The target was an Rrf2 family transcriptional regulator from the Nitrospinae/Tectomicrobia group, or possibly one domain of it. The binding site spanned several of its helices, its N-terminus and a loop near its C-terminus.

Target sequence: MFTLSKRTDYGLMALAHLADQGEGEATNAKAIAAAYCIPAELLAKTMQTLARSGIVESRNGPKGGYVLSRRPESITVAEVIRAIEGPIAMAICQAGETSDCDQYQHCPIVRPMERIQRKVTGLLEGMTLLDMIGTSVGEPR

Starting design, a helical minibinder of 88 residues: SRLAREFSRRFRRLRRRVRESTGRHEEELELIAEASRLIDLAGEVYEELRRAGDPGAYGYILYIVVLRILRVFFHFHAARAREREARQ

Structure prediction before any mutation:
């Protein structure tokens, strides 16, 4: 069965934190890890991966850390998962690891899996960091 | 199946709790715990249906993904609620 790693959960938490914080304020990975009880070394590596993918920008210096590279409404959950896990369709669609098999394309189970993969991918591509944090102004109680 | 019916009942209850949430820290922690239990239950339903050859099994992969993302949402809001409550 497919899995998303814990790195994806931690990455999404960190990005939600940055999105909620507002523009311009950098936060280092250690501070984020402490705020959400995330293993600090794992989060530091995850943030480096997100920086290489262009989702966050690194800032140098004693007040350094990370900021979002784009507005929260333009960063999708799907692109975050792709940055951390690689191609979502391959990670989700393979019930087990397969090297490529002609039976794969003719198997009755593969067709339902492909439909589920498309639904999952579509859901994640329609979901942004803004959706995760909610709107701060007028947020329902 | 019995597990699938239990999953549906608890998932609907989770949805209601989210709508009715007051945003308190302890309430968000309870949502995290229930989401975790539902992820485990969805995995059990998946395995049960997969072994029976039931293609409905694959719908529970979607539920697991959704529940994991919801749990991240609950963790974020639990931390926010904790910080807000500590500043009072």

All structures and changes in binding were computed rather than measured. Each step made one replacement in the best design so far.

The first step was G59E, in binder helix 3, where the glycine only grazed target I116. Relative to the starting design, the variant was predicted to be a better binder, and it was carried forward. E59 packed against target I116 and formed a salt bridge with K119, gains that probably outweighed a lost contact between binder Y46 and target M1.

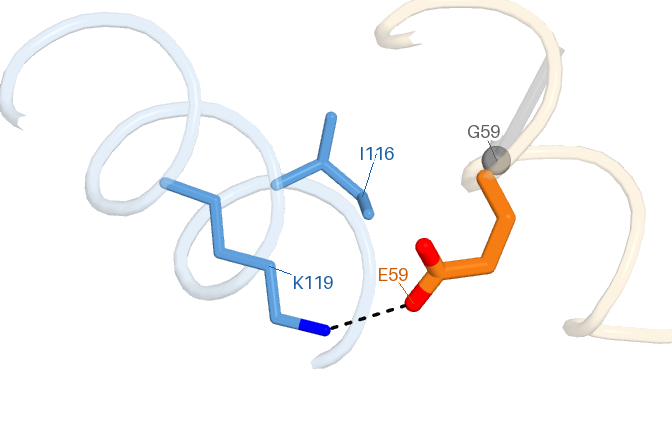
G59E with target I116 and K119, showing the old side chain in gray, the new one in orange and target residues in blue. Dashes in these pictures mark polar contacts in a single prediction; only those that persist from model to model count as bonds in the text.

E28I replaced a helix 2 glutamate that had no persistent contact with the target. In the model it bound better than the best design so far, and it was kept. I28 rested against target V137, suggesting that a nonpolar side chain here helped to hold the target's C-terminal loop.

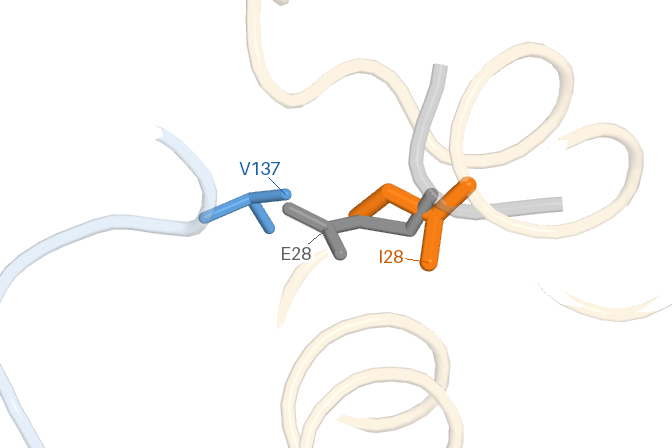
E28I with target V137.

L70I altered a helix 3 leucine that lightly brushed target R141. Predicted binding was worse, and leucine stayed. I70 made no lasting target contact. Binder F76 gained target Y36, but binder V18, P55 and Y58 lost contacts with target V137, P112 and I109, respectively. The β-branched side chain may have shifted how the helix sat.

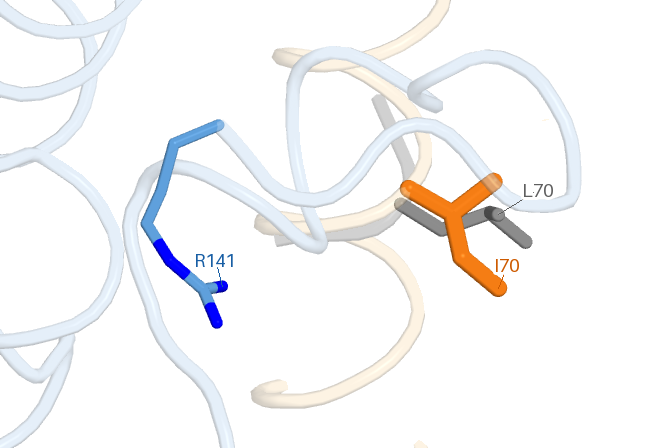
L70I with target R141.

I69V shortened a helix 3 residue that packed against target M127 and R141 and made a backbone hydrogen bond to the latter. The variant was expected to fall short of the best design so far and was dropped. V69 kept only target M127. Although binder F76 gained target Y36, valine probably filled this nonpolar site less completely.

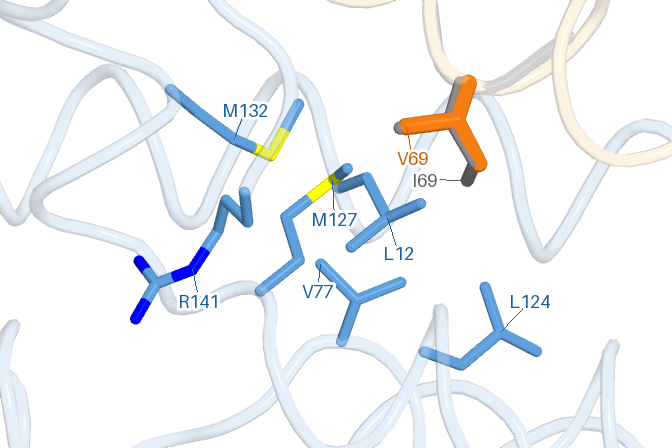
I69V with target L124, M127, M132 and R141 among the surrounding residues.

V72E changed a helix 3 valine lying among target D9, L12, M13 and M132. It left the modelled hold far looser and was discarded. The binder could no longer be placed reliably on the target. Burying a carboxylate among nonpolar side chains and beside an aspartate was the likely cost.

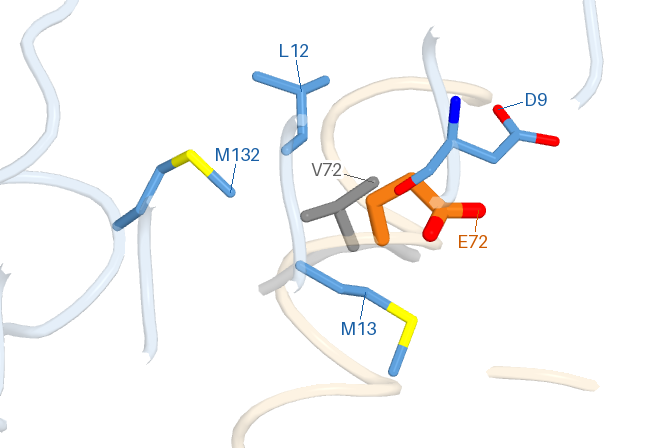
V72E with target D9, L12, M13 and M132.

F74P replaced a helix 3 phenylalanine in marginal contact with target V137. The variant was predicted to be a far poorer binder and was not retained. The binder adopted a different pose, in which P74 had no consistent target partner. Proline lacks a backbone amide hydrogen and probably disrupted the main binding helix.

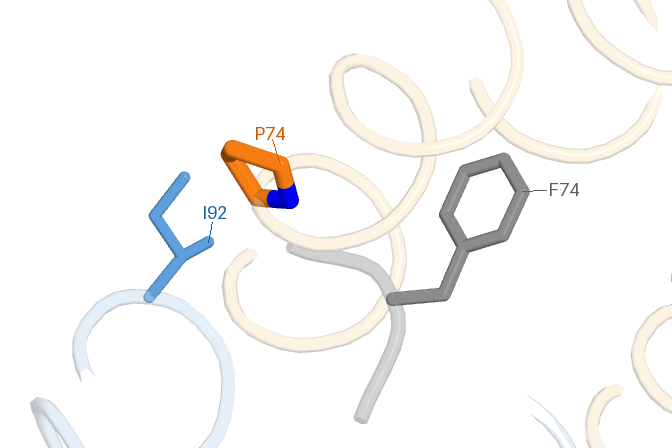
F74P with target I92, the previous binder overlaid on the new pose.

H77Y changed a helix 3 histidine that hydrogen-bonded to the backbone of target M132 and lay against V137. It was computed to bind worse, so histidine remained. Y77 bonded to the backbone of target I133 instead, while binder I28 and F73 lost target V137 and binder V65 lost target F2. The larger ring may have displaced the target's C-terminal loop.

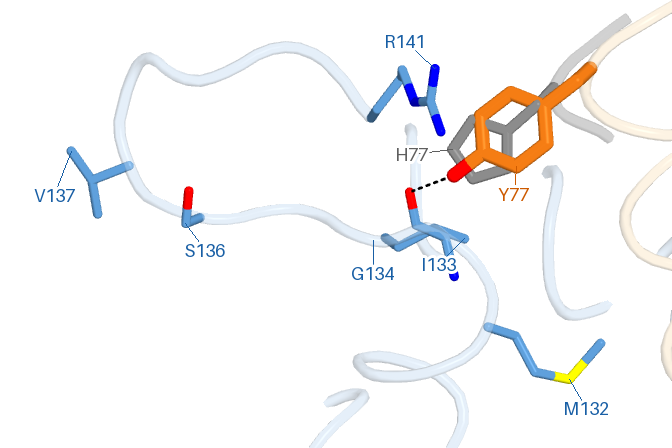
H77Y with target M132, I133, V137 and neighbouring residues.

F74L returned to the phenylalanine at the fringe of target V137. Predicted binding was better than that of the best design so far, and the replacement was adopted. L74 also scarcely reached that valine, and binder H77 and R80 lost hydrogen bonds to the target backbone, so the contacts did not explain the gain. Leucine may have suited the helix or the binder's own packing better.

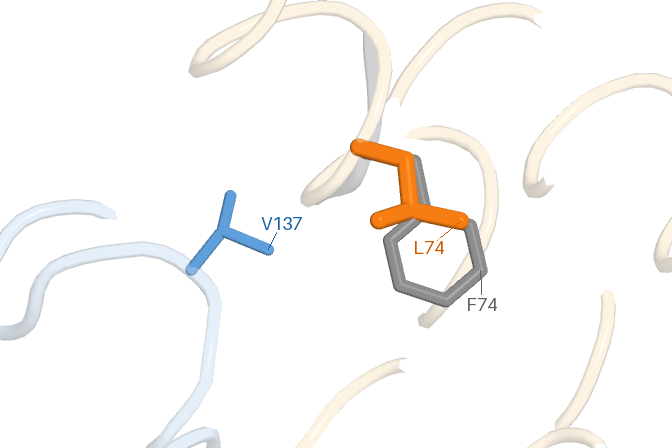
F74L with target V137.

Y58A removed a helix 3 aromatic ring that lay against target P112, M113 and I116. The variant was expected to roughly equal the best design so far, and tyrosine was retained. A58 touched the same residues, which suggested that the ring added little.

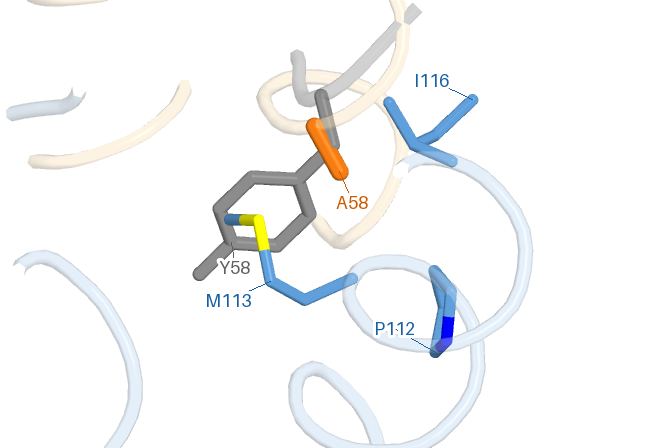
Y58A with target P112, M113 and I116.

F73Y added a hydroxyl to a helix 3 residue contacting target M132, V137 and P140. The modelled hold remained about as it was, and the replacement was not kept. Y73 preserved the contacts with target M132 and V137 but lost P140, and its hydroxyl apparently found no partner.

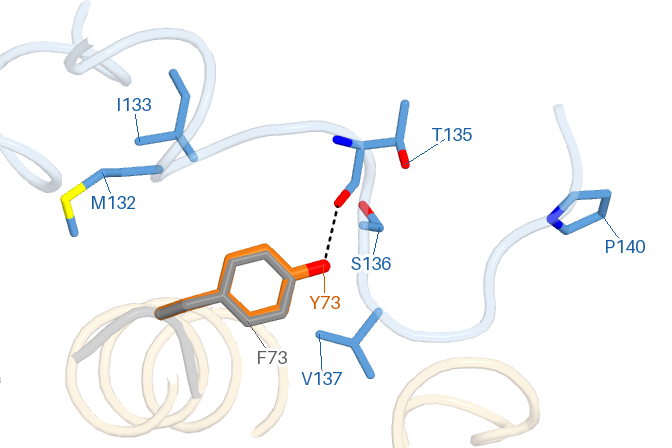
F73Y with the target segment containing M132, V137 and P140.

L62Q changed a helix 3 leucine packed against target K119 and V120. This made a far poorer predicted binder, and leucine stayed. Q62 retained only target V120. Binder V65 gained target L124, but binder P55 and E59 lost their packing with target P112 and I116. A polar amide probably matched this largely nonpolar helix face poorly.

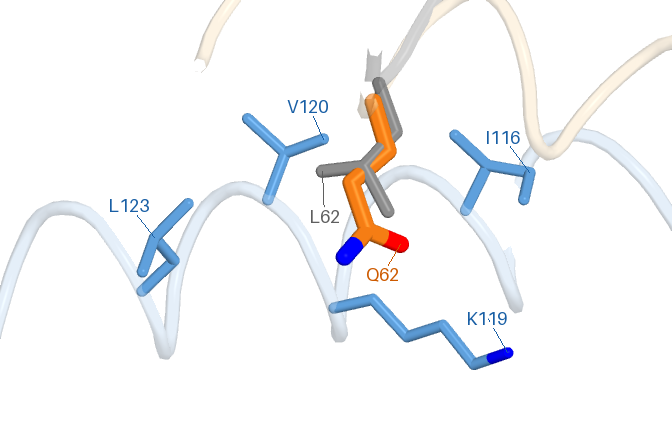
L62Q with target I116, K119, V120 and L123.

R19M, in helix 1, replaced an arginine that just reached target G138 and E139. The variant bound worse in the model and was set aside. M19 met target P140, while binder P55 lost target P112. Removing a positive charge near the target's glutamate may have contributed, although the original contact was faint.

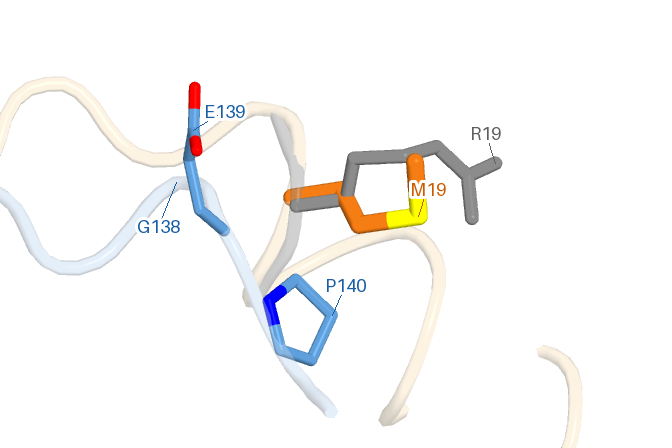
R19M with target G138, E139 and P140.

H75K exchanged a helix 3 histidine resting on target M13. Predicted binding was about equal to that of the best design so far, which was left unchanged. K75 still met the methionine, plausibly through its aliphatic stem. Additional contacts by binder V65, H77 and R80 brought no evident benefit.

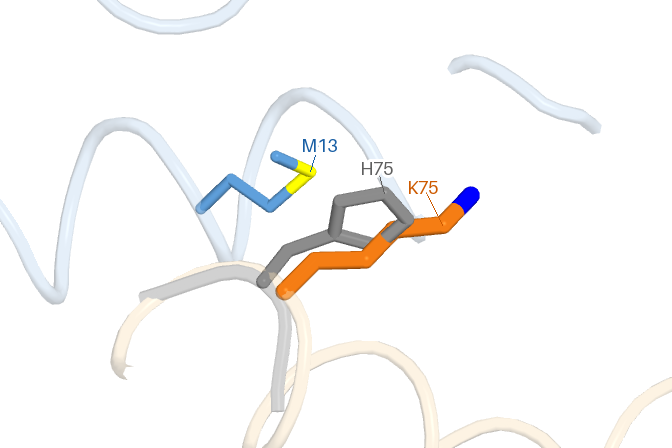
H75K with target M13.

L74E put a carboxylate in place of the leucine that skimmed target V137. The variant was expected to fall far short in binding and was rejected. No dependable bound arrangement emerged. Because position 74 had so little target contact, its variants together suggested a role in the binder's own structure, favoring a nonpolar, helix-compatible residue.

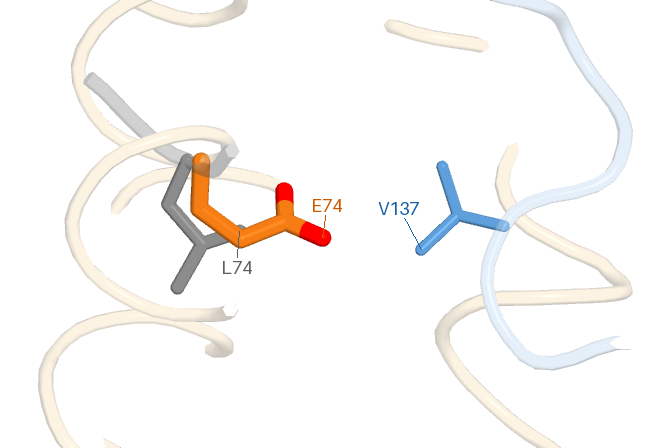
L74E with target V137.

A79M enlarged a helix 3 alanine that touched target Y36. It left the computed hold essentially unchanged, and alanine was kept. M79 met the same tyrosine, and binder R80 regained a hydrogen bond to the backbone of target I133. The extra length seemed to be tolerated without finding a new partner.

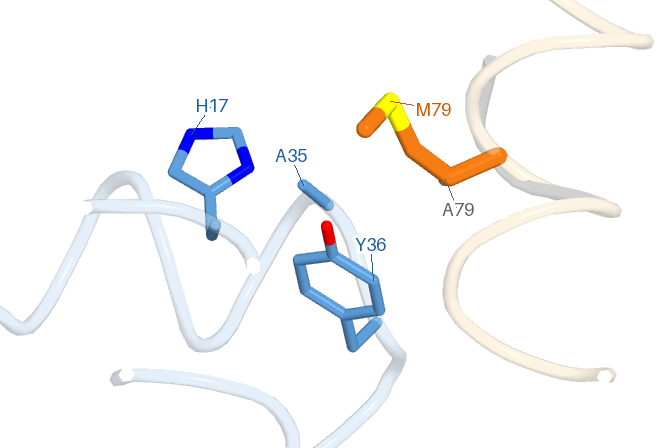
A79M with target H17, A35 and Y36.

F73R replaced the phenylalanine lying against target M132, V137 and P140. It was predicted to bind better than the best design so far and was carried forward. R73 packed against target M132, I133 and P140 and hydrogen-bonded to the backbone of V137. Binder H77 gained a bond to the backbone of target S136, while binder F76 lost target H17. Arginine probably suited this loop by combining packing with a backbone bond that neither aromatic residue had made.

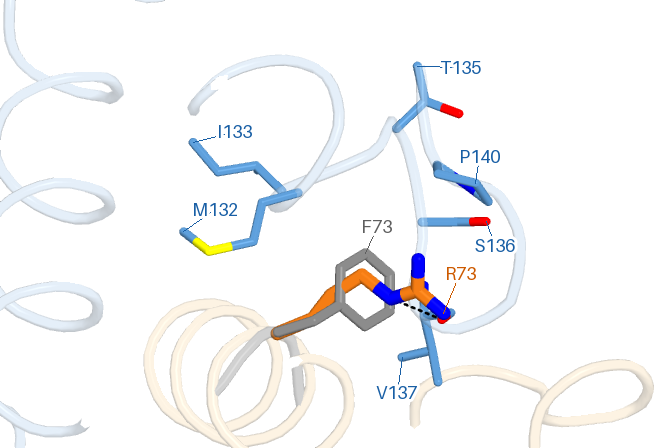
F73R with target M132, I133, S136, V137 and P140.

Y58A was then tried alongside R73, with the tyrosine still contacting target P112, M113 and I116. Predicted binding was again about the same, and tyrosine stayed. A58 preserved those contacts, although binder L62 lost target K119. The ring thus appeared dispensable in both backgrounds.

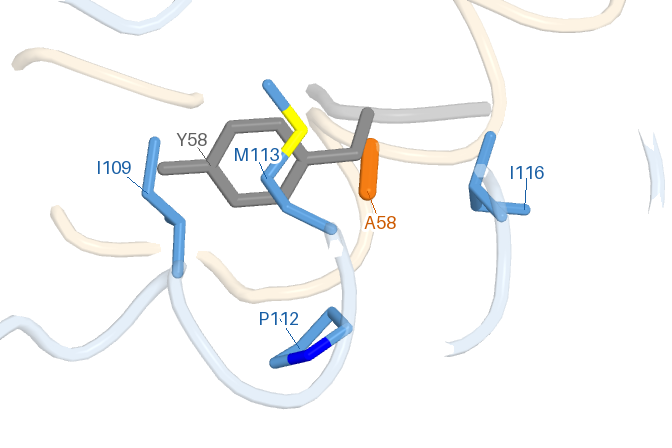
Y58A with target I109, P112, M113 and I116.

The best design overall combined E28I, G59E, F73R and F74L. It was predicted to bind far better than the starting design, and its interface was modelled with confidence.

Final sequence: SRLAREFSRRFRRLRRRVRESTGRHEEILELIAEASRLIDLAGEVYEELRRAGDPGAYEYILYIVVLRILRVRLHFHAARAREREARQ

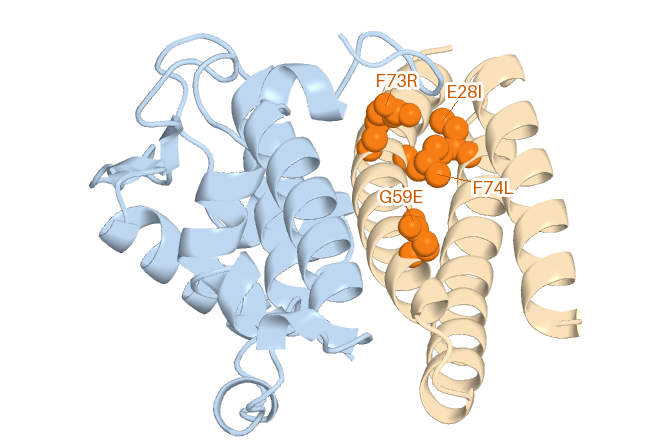
The final complex, with the target in pale blue, the binder in pale orange and side chains that differ from the start as orange spheres.

Taken together, the predictions favored a binder that laid helix 3 across the site with a nonpolar centre: L62 against target V120, I69 against target L124, M127 and M132, and V72 against target L12 and M13. Polar contacts flanked this centre, with an acidic side chain favored at position 59 opposite target K119. Binder R68 and R71 paired with target D9, and binder R80 with target D20, although these positions were not varied. At the target's C-terminal loop, the predictions favored nonpolar packing from binder I28 and hydrogen bonds from binder R73 and H77 to the loop backbone, with leucine at the probably structural positions 70 and 74.

Binder positions 58, 75 and 79 tolerated the replacements tried. Predicted binding declined with valine at 69, isoleucine at 70, tyrosine at 77 or methionine at 19. The predictions weighed most heavily against polar or acidic side chains at 62, 72 and 74, and against proline within the binding helix.